Engineer: How does a small protein grip a surface crowded with arginines, whose charged tips want partners while nearby prolines and aromatic rings offer nonpolar contact? The site is on a Streptomyces protein containing a large polyvalent protein associated domain.

Target: MTATMTATACGSQEAGYLALRLPAGTWVRHEGDGIRRIWIAQPCACSLCMSATLLGAPGTHYELRTDDGDMAPLVHVRHTSVVPHLHPDELFRTYPPVLPLPRTAAHLRTLLSARFPGVRFSVRARRGWRLAVSWSGGPLDTEVATVAAPLLADYATPGRRRARPVTVTRFGRATHGTPLVDAITLNRR

Starting minibinder, 65 residues: MESYIYEIDGVTVEVQIEENDPEVQITVEDEYFRYMIVELPKEILKEKSPEELARIYAKKFNENQ

Predicted complex (target, then binder):
């Protein structure tokens, strides 16, 4: 049995606000650049984006700059083409970034193991900020969904600060950031 | 689920094999938490061990940095 939990937008079909979930100043990679160059992301300030902001619409785009100004900024970059690049110094900027996806997977696995002792969960990071959870026997998918639901981004409630940063330690290294994903697939076998 | 962890050339590689997943997942992570995720058909395990896969993708990761 396979179920998919997806991020939702309450009263809005545009996911723009949640697209800018990365703090200003976050180091990122851009798919249009073949993910090779590191950029510094800020909310896009082009006239279209500024007009949308003044009308209360959520942002959907970033402006990307290099750290030394050796290139013109990329303006009006759609959030779906941006991937965070985590550097140790970035972990302690004024607003912690979203956790690397493999670390969010590890976090969910820990939560599930704590809630359902004796059940072996597989939690895999998938492209597109998705997680895949599988297990045999034990809880129903609806019970697992209750544990996993807080990790789903909530694009409809930009003022709600329910997601809190956590620290995830793996391989002797700690990361600190917000555990958020766009979808979770549940597969109880 | 089987999870094999290797430290190779400054990166950590985790090879995850799930009984009911048709793909092996390889995750490479460096000390700066940059990462790469690769999924391969499980049949590759007939030809290459998890350690051989880890070496291949550690090298690919390091070459792309």
């Amino acid at each position: 049995m396979t179920a998919t939990m997806t991020a939702t937008a309450c009263g809005s079909q545009e996911a723009g606000y949640l697209a800018l979930r990365l703090p200003a100043g976050t180091w990122v990679r851009h798919e249009g650049d073949g993910i090779r160059r590191i950029w510094i992301a800020q909310p896009c300030a082009c006239s279209l984006c500024m007009s949308a902001t003044l009308l209360g619409a959520p942002g959907t785009h970033y402006e990307l700059r290099t750290d030394d100004g050796d290139m013109a900024p990329l303006v009006h970059v759609r959030h779906t083409s941006v991937v965070p690049h985590l550097h140790p110094d970035e972990l302690f900027r004024t607003y912690p970034p979203v956790l690397p996806l493999p670390r969010t997977a590890a976090h969910l696995r820990t939560l599930l193991s704590a809630r359902f002792p004796g059940v072996r969960f597989s939690v895999r990071a998938r492209r597109g900020w998705r997680l895949a959870v599988s297990w045999s026997g034990g809880p129903l998918d609806t019970e697992v969904a209750t544990v996993a639901a807080p990790l789903l981004a909530d694009y409809a409630t930009p003022g709600r600060r329910r997601a809190r940063p956590v620290t995830v330690t793996r391989f002797g290294r700690a990361t600190h950031g917000t555990p958020l994903v766009d979808a979770i697939t549940l597969n109880r076998r | 689920m089987e999870s094999y962890i290797y430290e190779i050339d400054g990166v950590t590689v985790e090879v995850q094999i799930e009984e009911n997943d048709p793909e092996v997942q390889i995750t490479v992570e460096d000390e700066y938490f940059r990462y790469m995720i690769v999924e391969l058909p499980k049949e590759i395990l007939k030809e290459k061990s998890p350690e051989e896969l880890a070496r291949i993708y550690a090298k690919k990761f390091n070459e792309n940095q």

Analyst: The binder meets that surface mainly with its strands and loops. Every structure and binding change here is predicted, not measured.

Engineer: Would you keep the binder mutant p.Gln25Arg or drop it?

Analyst: Drop it; predicted binding suffers. Gln25, on the third strand, lies against target Arg124 and hydrogen-bonds to the Ala125 backbone. The mutant has no reliable placement, perhaps because its added positive charge faces target arginines.

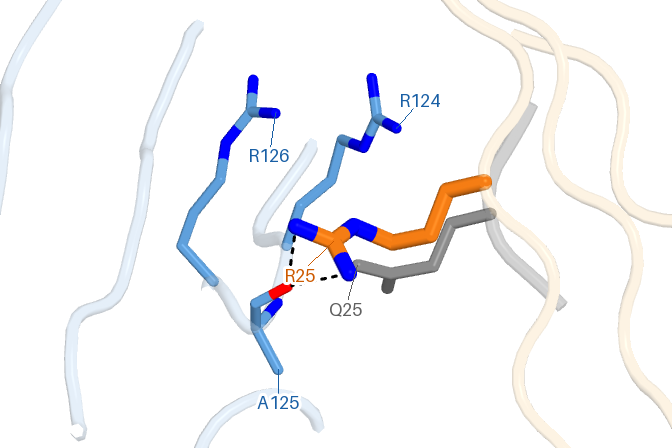
The p.Gln25Arg edit beside Arg124, Ala125 and Arg126, with the old side chain gray, the new orange and target residues blue. Dashes in these pictures mark polar contacts in a single prediction; the text counts only contacts that most of the models share.

Engineer: Claim: p.Glu14Trp + p.Glu31Tyr binds better than the working design. Agree or disagree?

Analyst: Disagree; it is predicted to bind worse. Second-strand Glu14 pairs with target Arg170 and rests on Phe171, while loop residue Glu31 only grazes Arg173. The docking becomes uncertain. Losing the salt bridge may matter, but neither edit is isolated.

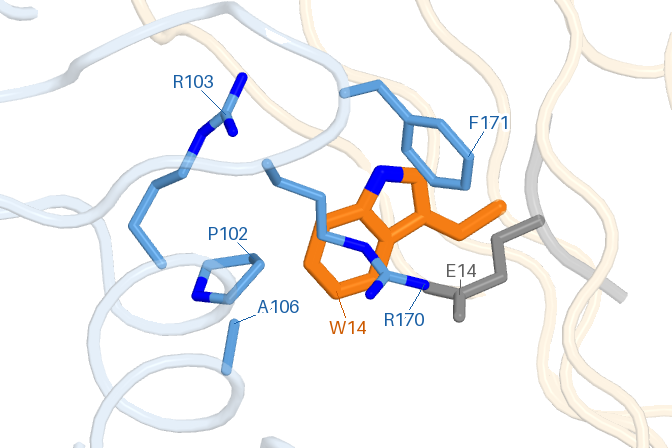
The p.Glu14Trp edit near target Arg103, Arg170 and Phe171.

Engineer: Does p.Glu18Lys + p.Glu29Phe bring stronger binding?

Analyst: No, modelled binding weakens. Glu18, in a loop, hydrogen-bonds to target Ser122, and third-strand Glu29 forms a salt bridge with Arg103. No dependable pose emerges, plausibly because acids are removed opposite a positive surface.

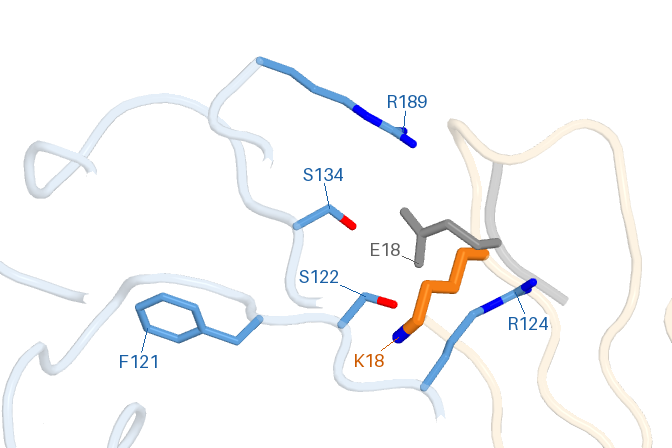
The p.Glu18Lys edit near target Ser122, Arg124 and Arg189.

Engineer: Could p.Asn20Leu + p.Tyr35Asn give a tighter hold?

Analyst: No, a looser hold is predicted. Loop residue Asn20 touches target Arg189 and makes a backbone hydrogen bond with it; fourth-strand Tyr35 covers Pro100 and Pro102. The mutant's position is unresolved. Asparagine would cover prolines poorly, though either edit could be responsible.

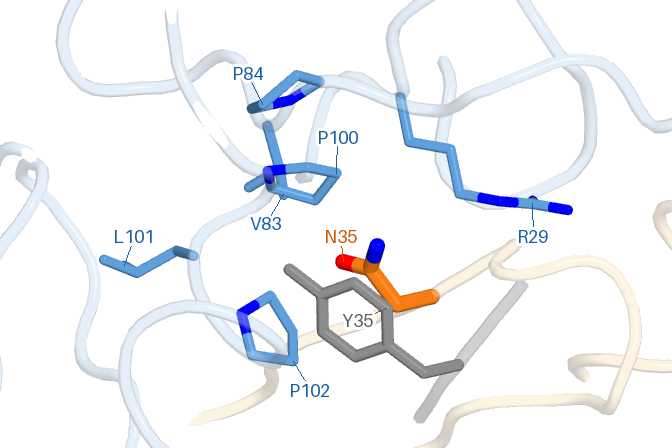
The p.Tyr35Asn edit near target Pro100, Leu101 and Pro102.

Engineer: Should I expect p.Asn20Lys to leave binding intact, or change it?

Analyst: Expect a change for the worse, with no trustworthy pose. Lysine puts positive charge where Asn20 meets target Arg189, so repulsion may contribute, although it could not explain any harm from leucine there.

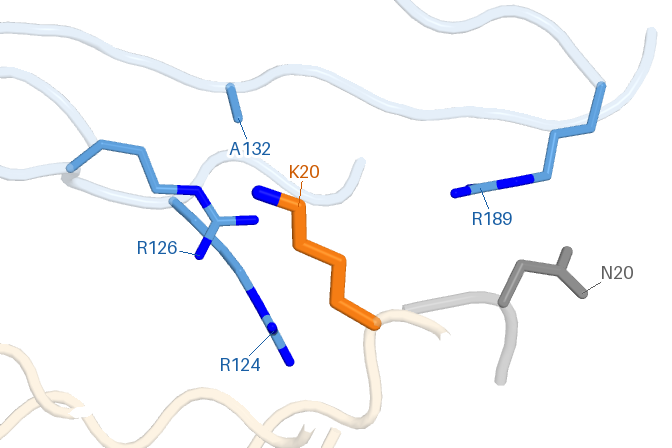
The p.Asn20Lys edit, laid onto the earlier pose, near target Arg124, Arg126 and Arg189.

Engineer: Is p.Glu29Gln expected to enhance or reduce affinity?

Analyst: It is expected to reduce it, and the binding geometry is left in doubt. Glutamine keeps glutamate's size but cannot form its salt bridge with target Arg103, which suggests that the charge itself matters.

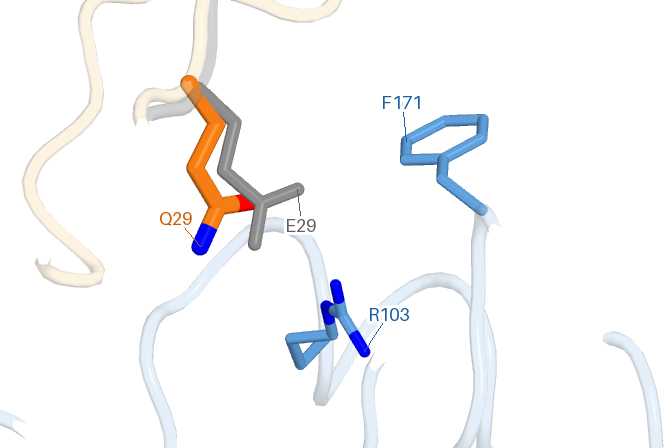
The p.Glu29Gln edit, laid onto the earlier pose, near target Arg103 and Phe171.

Engineer: Would you keep p.Tyr35Phe or drop it?

Analyst: Keep it; predicted binding improves, and this becomes the working design. The ring still covers target Pro100 and Pro102 and now meets Leu101 and Trp129. Shedding the hydroxyl probably suits this nonpolar patch. Elsewhere, binder Glu18 gains contact with Arg124 and Phe33 with Pro97, while Thr12, Asn20 and Glu23 lose hydrogen bonds to the target.

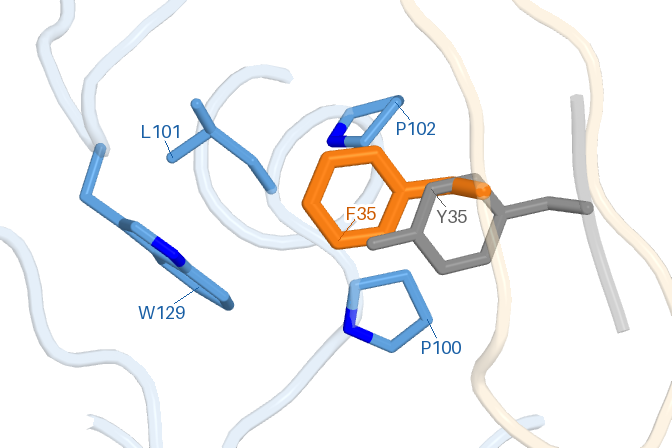
The p.Tyr35Phe edit among target Pro100, Leu101, Pro102 and Trp129.

Engineer: Claim: p.Ile37Arg makes a better binder. Agree or disagree?

Analyst: Disagree; it is predicted to bind far worse. Fourth-strand Ile37 sits against target Ala125, and the mutant finds no convincing fit. A long cation probably suits neither that small nonpolar contact nor neighbouring Arg126 and Arg127.

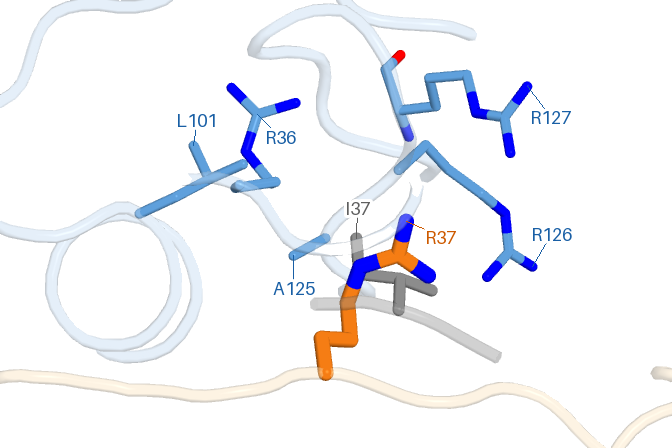
The p.Ile37Arg edit near target Ala125, Arg126 and Arg127.

Engineer: Does p.Glu23Tyr strengthen binding?

Analyst: No, computed binding weakens. At this third-strand position, both side chains merely brush target Arg124, though binder Glu18 loses its packing there. The direct contacts explain little; reduced negative charge may contribute.

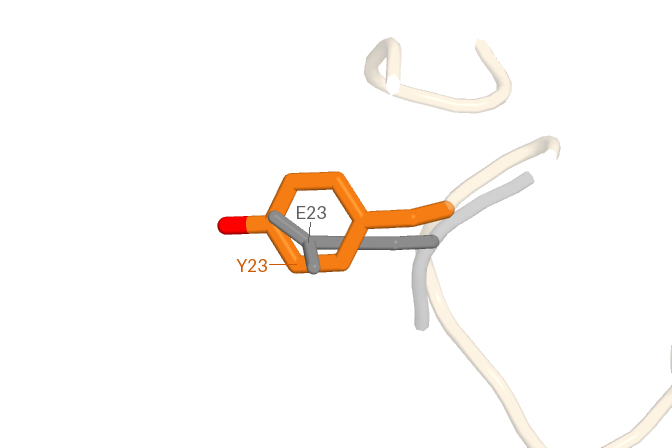
The p.Glu23Tyr edit, with no target residue close enough to draw.

Engineer: Could p.Ile5Val tighten the hold?

Analyst: No, the predicted hold stays similar, so Ile5 remains. Both side chains reach target Phe171 from the first strand, suggesting that isoleucine's extra carbon adds little.

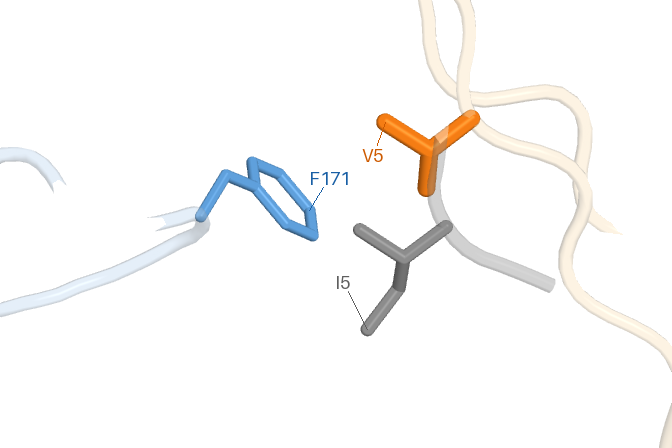
The p.Ile5Val edit beside target Phe171.

Engineer: Should I expect p.Phe35Ile to leave binding intact, or change it?

Analyst: Expect a large change for the worse. Phe35 spans target Pro100, Leu101, Pro102 and Trp129, whereas the isoleucine mutant cannot be placed with confidence. Being nonpolar is apparently insufficient; the patch seems to need a broad, flat ring.

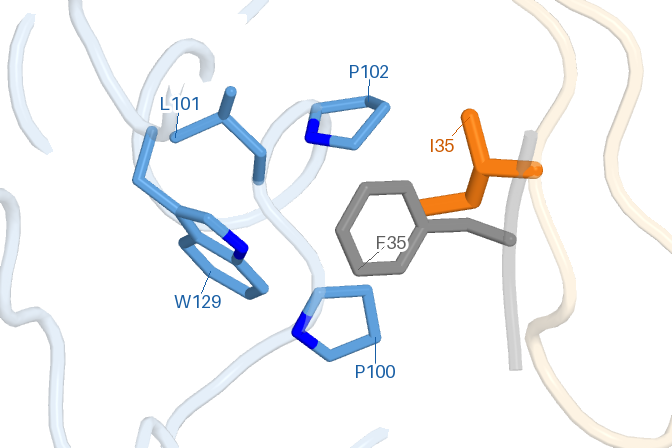
The p.Phe35Ile edit among target Pro100, Leu101, Pro102 and Trp129.

Engineer: Is p.Gln25Asn + p.Phe33Asp expected to enhance or reduce affinity?

Analyst: It is expected to enhance it greatly, making this the working design. Asn25 keeps the hydrogen bond to target Ala125's backbone, adds one to Arg126 and packs against Arg124. On the fourth strand, Phe33 lay across target Leu86, Pro97 through Pro100, Thr175 and His176. Binder Asp33 still touches Pro100 and Thr175, hydrogen-bonds to the latter and forms a salt bridge with Arg173.

The pose shifts too: binder Met1 and Gln16 gain packing on Arg124, while Glu14 leaves Phe171. Well-matched polar partners may outweigh the lost nonpolar contact, but neither edit can take the credit alone.

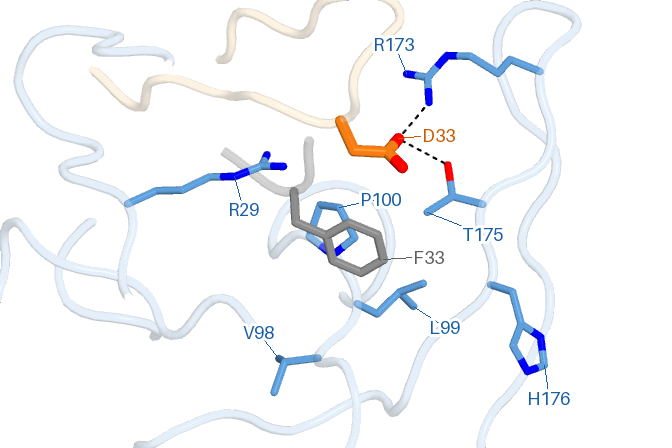
The p.Phe33Asp edit near target Pro100, Arg173 and Thr175.

Engineer: Would you keep p.Asn20Phe + p.Asp33Gly or drop it?

Analyst: Drop it; modelled binding suffers. Phe20 touches target Arg189 as asparagine did, but Gly33 gives up the bonds to Arg173 and Thr175 and scarcely reaches Pro100. Binder Glu29 and Asp30 also lose their bonds to Arg173, though Thr12 gains one. That disrupted network is a likely cause, but the edits aren't separated.

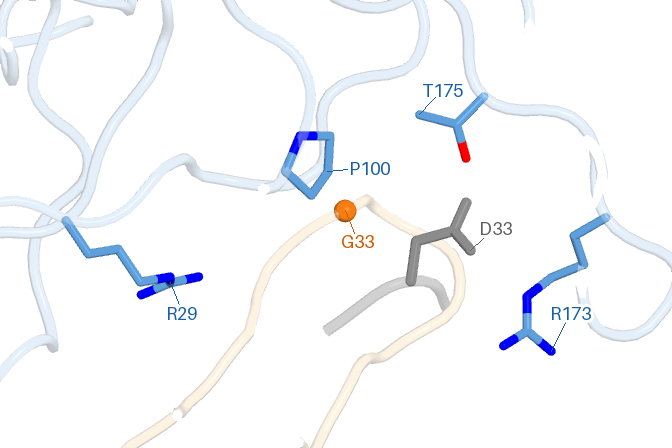
The p.Asp33Gly edit near target Pro100, Arg173 and Thr175.

Engineer: Claim: p.Asp21Gly beats the working design. Agree or disagree?

Analyst: Disagree; predicted binding is far worse. From its loop, Asp21 forms salt bridges with target Arg124 and Arg126; glycine makes no lasting contact. The binder shifts, and Met1 and Ile5 lose their packing. New salt bridges from Glu18 to Arg124 and Glu29 to Arg170 apparently cannot replace this anchor.

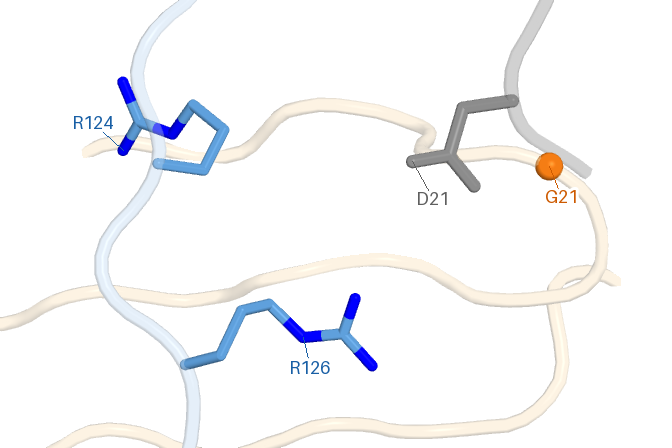
The p.Asp21Gly edit beside target Arg124 and Arg126.

Engineer: Does p.Glu18Gln + p.Phe61Ile bring stronger binding?

Analyst: No, predicted binding weakens. Glu18 hydrogen-bonds to target Ser122 and leans on Arg124; glutamine only skims them, and binder Asp21 loses packing on Arg124. Position 61, in the second helix, makes no steady target contact either way, although an effect through the binder's fold remains possible.

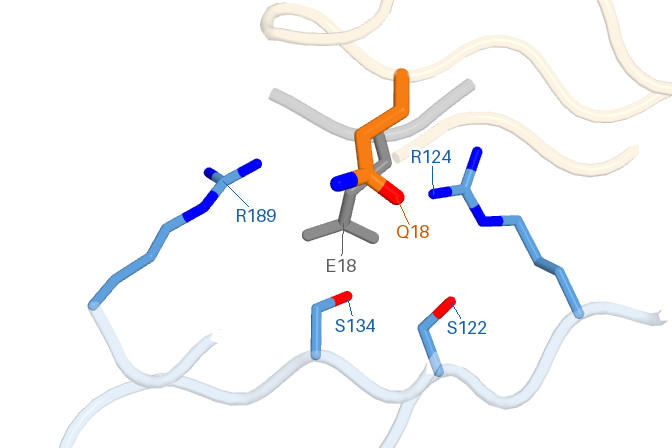
The p.Glu18Gln edit near target Ser122, Arg124 and Ser134.

Engineer: Could p.Thr27Val give a tighter hold?

Analyst: Yes, a tighter hold is predicted, so it joins the working design. Both residues contact target Pro102 from the third strand, but valine replaces a hydroxyl with a methyl, probably a better match for proline. Binder Glu29 also gains a salt bridge with Arg170, though that appears in weaker mutants too.

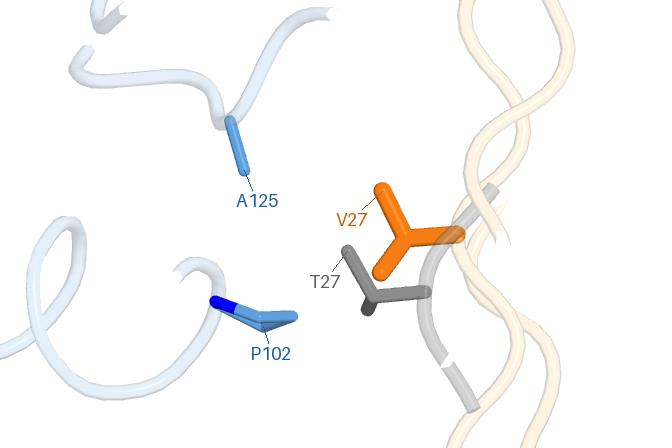
The p.Thr27Val edit near target Pro102 and Ala125.

Engineer: Which design comes out best overall?

Analyst: The one carrying p.Gln25Asn + p.Thr27Val + p.Phe33Asp + p.Tyr35Phe. It is predicted to bind far better than the start, with a confidently modelled interface.

Final sequence: MESYIYEIDGVTVEVQIEENDPEVNIVVEDEYDRFMIVELPKEILKEKSPEELARIYAKKFNENQ

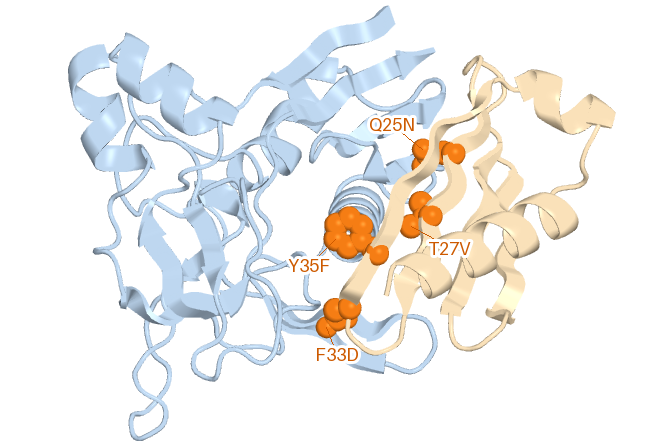
The whole final complex, with the target pale blue, the binder pale orange and side chains differing from the start as orange spheres.

Engineer: What does this target want from a binder?

Analyst: The predictions favor acids facing its arginines: binder Asp21 at target Arg124 and Arg126, and Glu29 at Arg103, Arg170 and Arg173. Glu14 at Arg170, Glu18 at Ser122 and the pairing of Asn25 with Asp33 fit that polar picture, though their support comes from combined edits.

For the target's patch around Pro102, they favor nonpolar side chains without hydroxyls: a phenylalanine ring at binder position 35 and valine at 27. Isoleucine suits position 37, and either isoleucine or valine serves at 5, against target Phe171. They argue against positive charges at binder positions 20, 25 and 37, removing the acids at 21, 23 and 29, and giving up the ring at 35.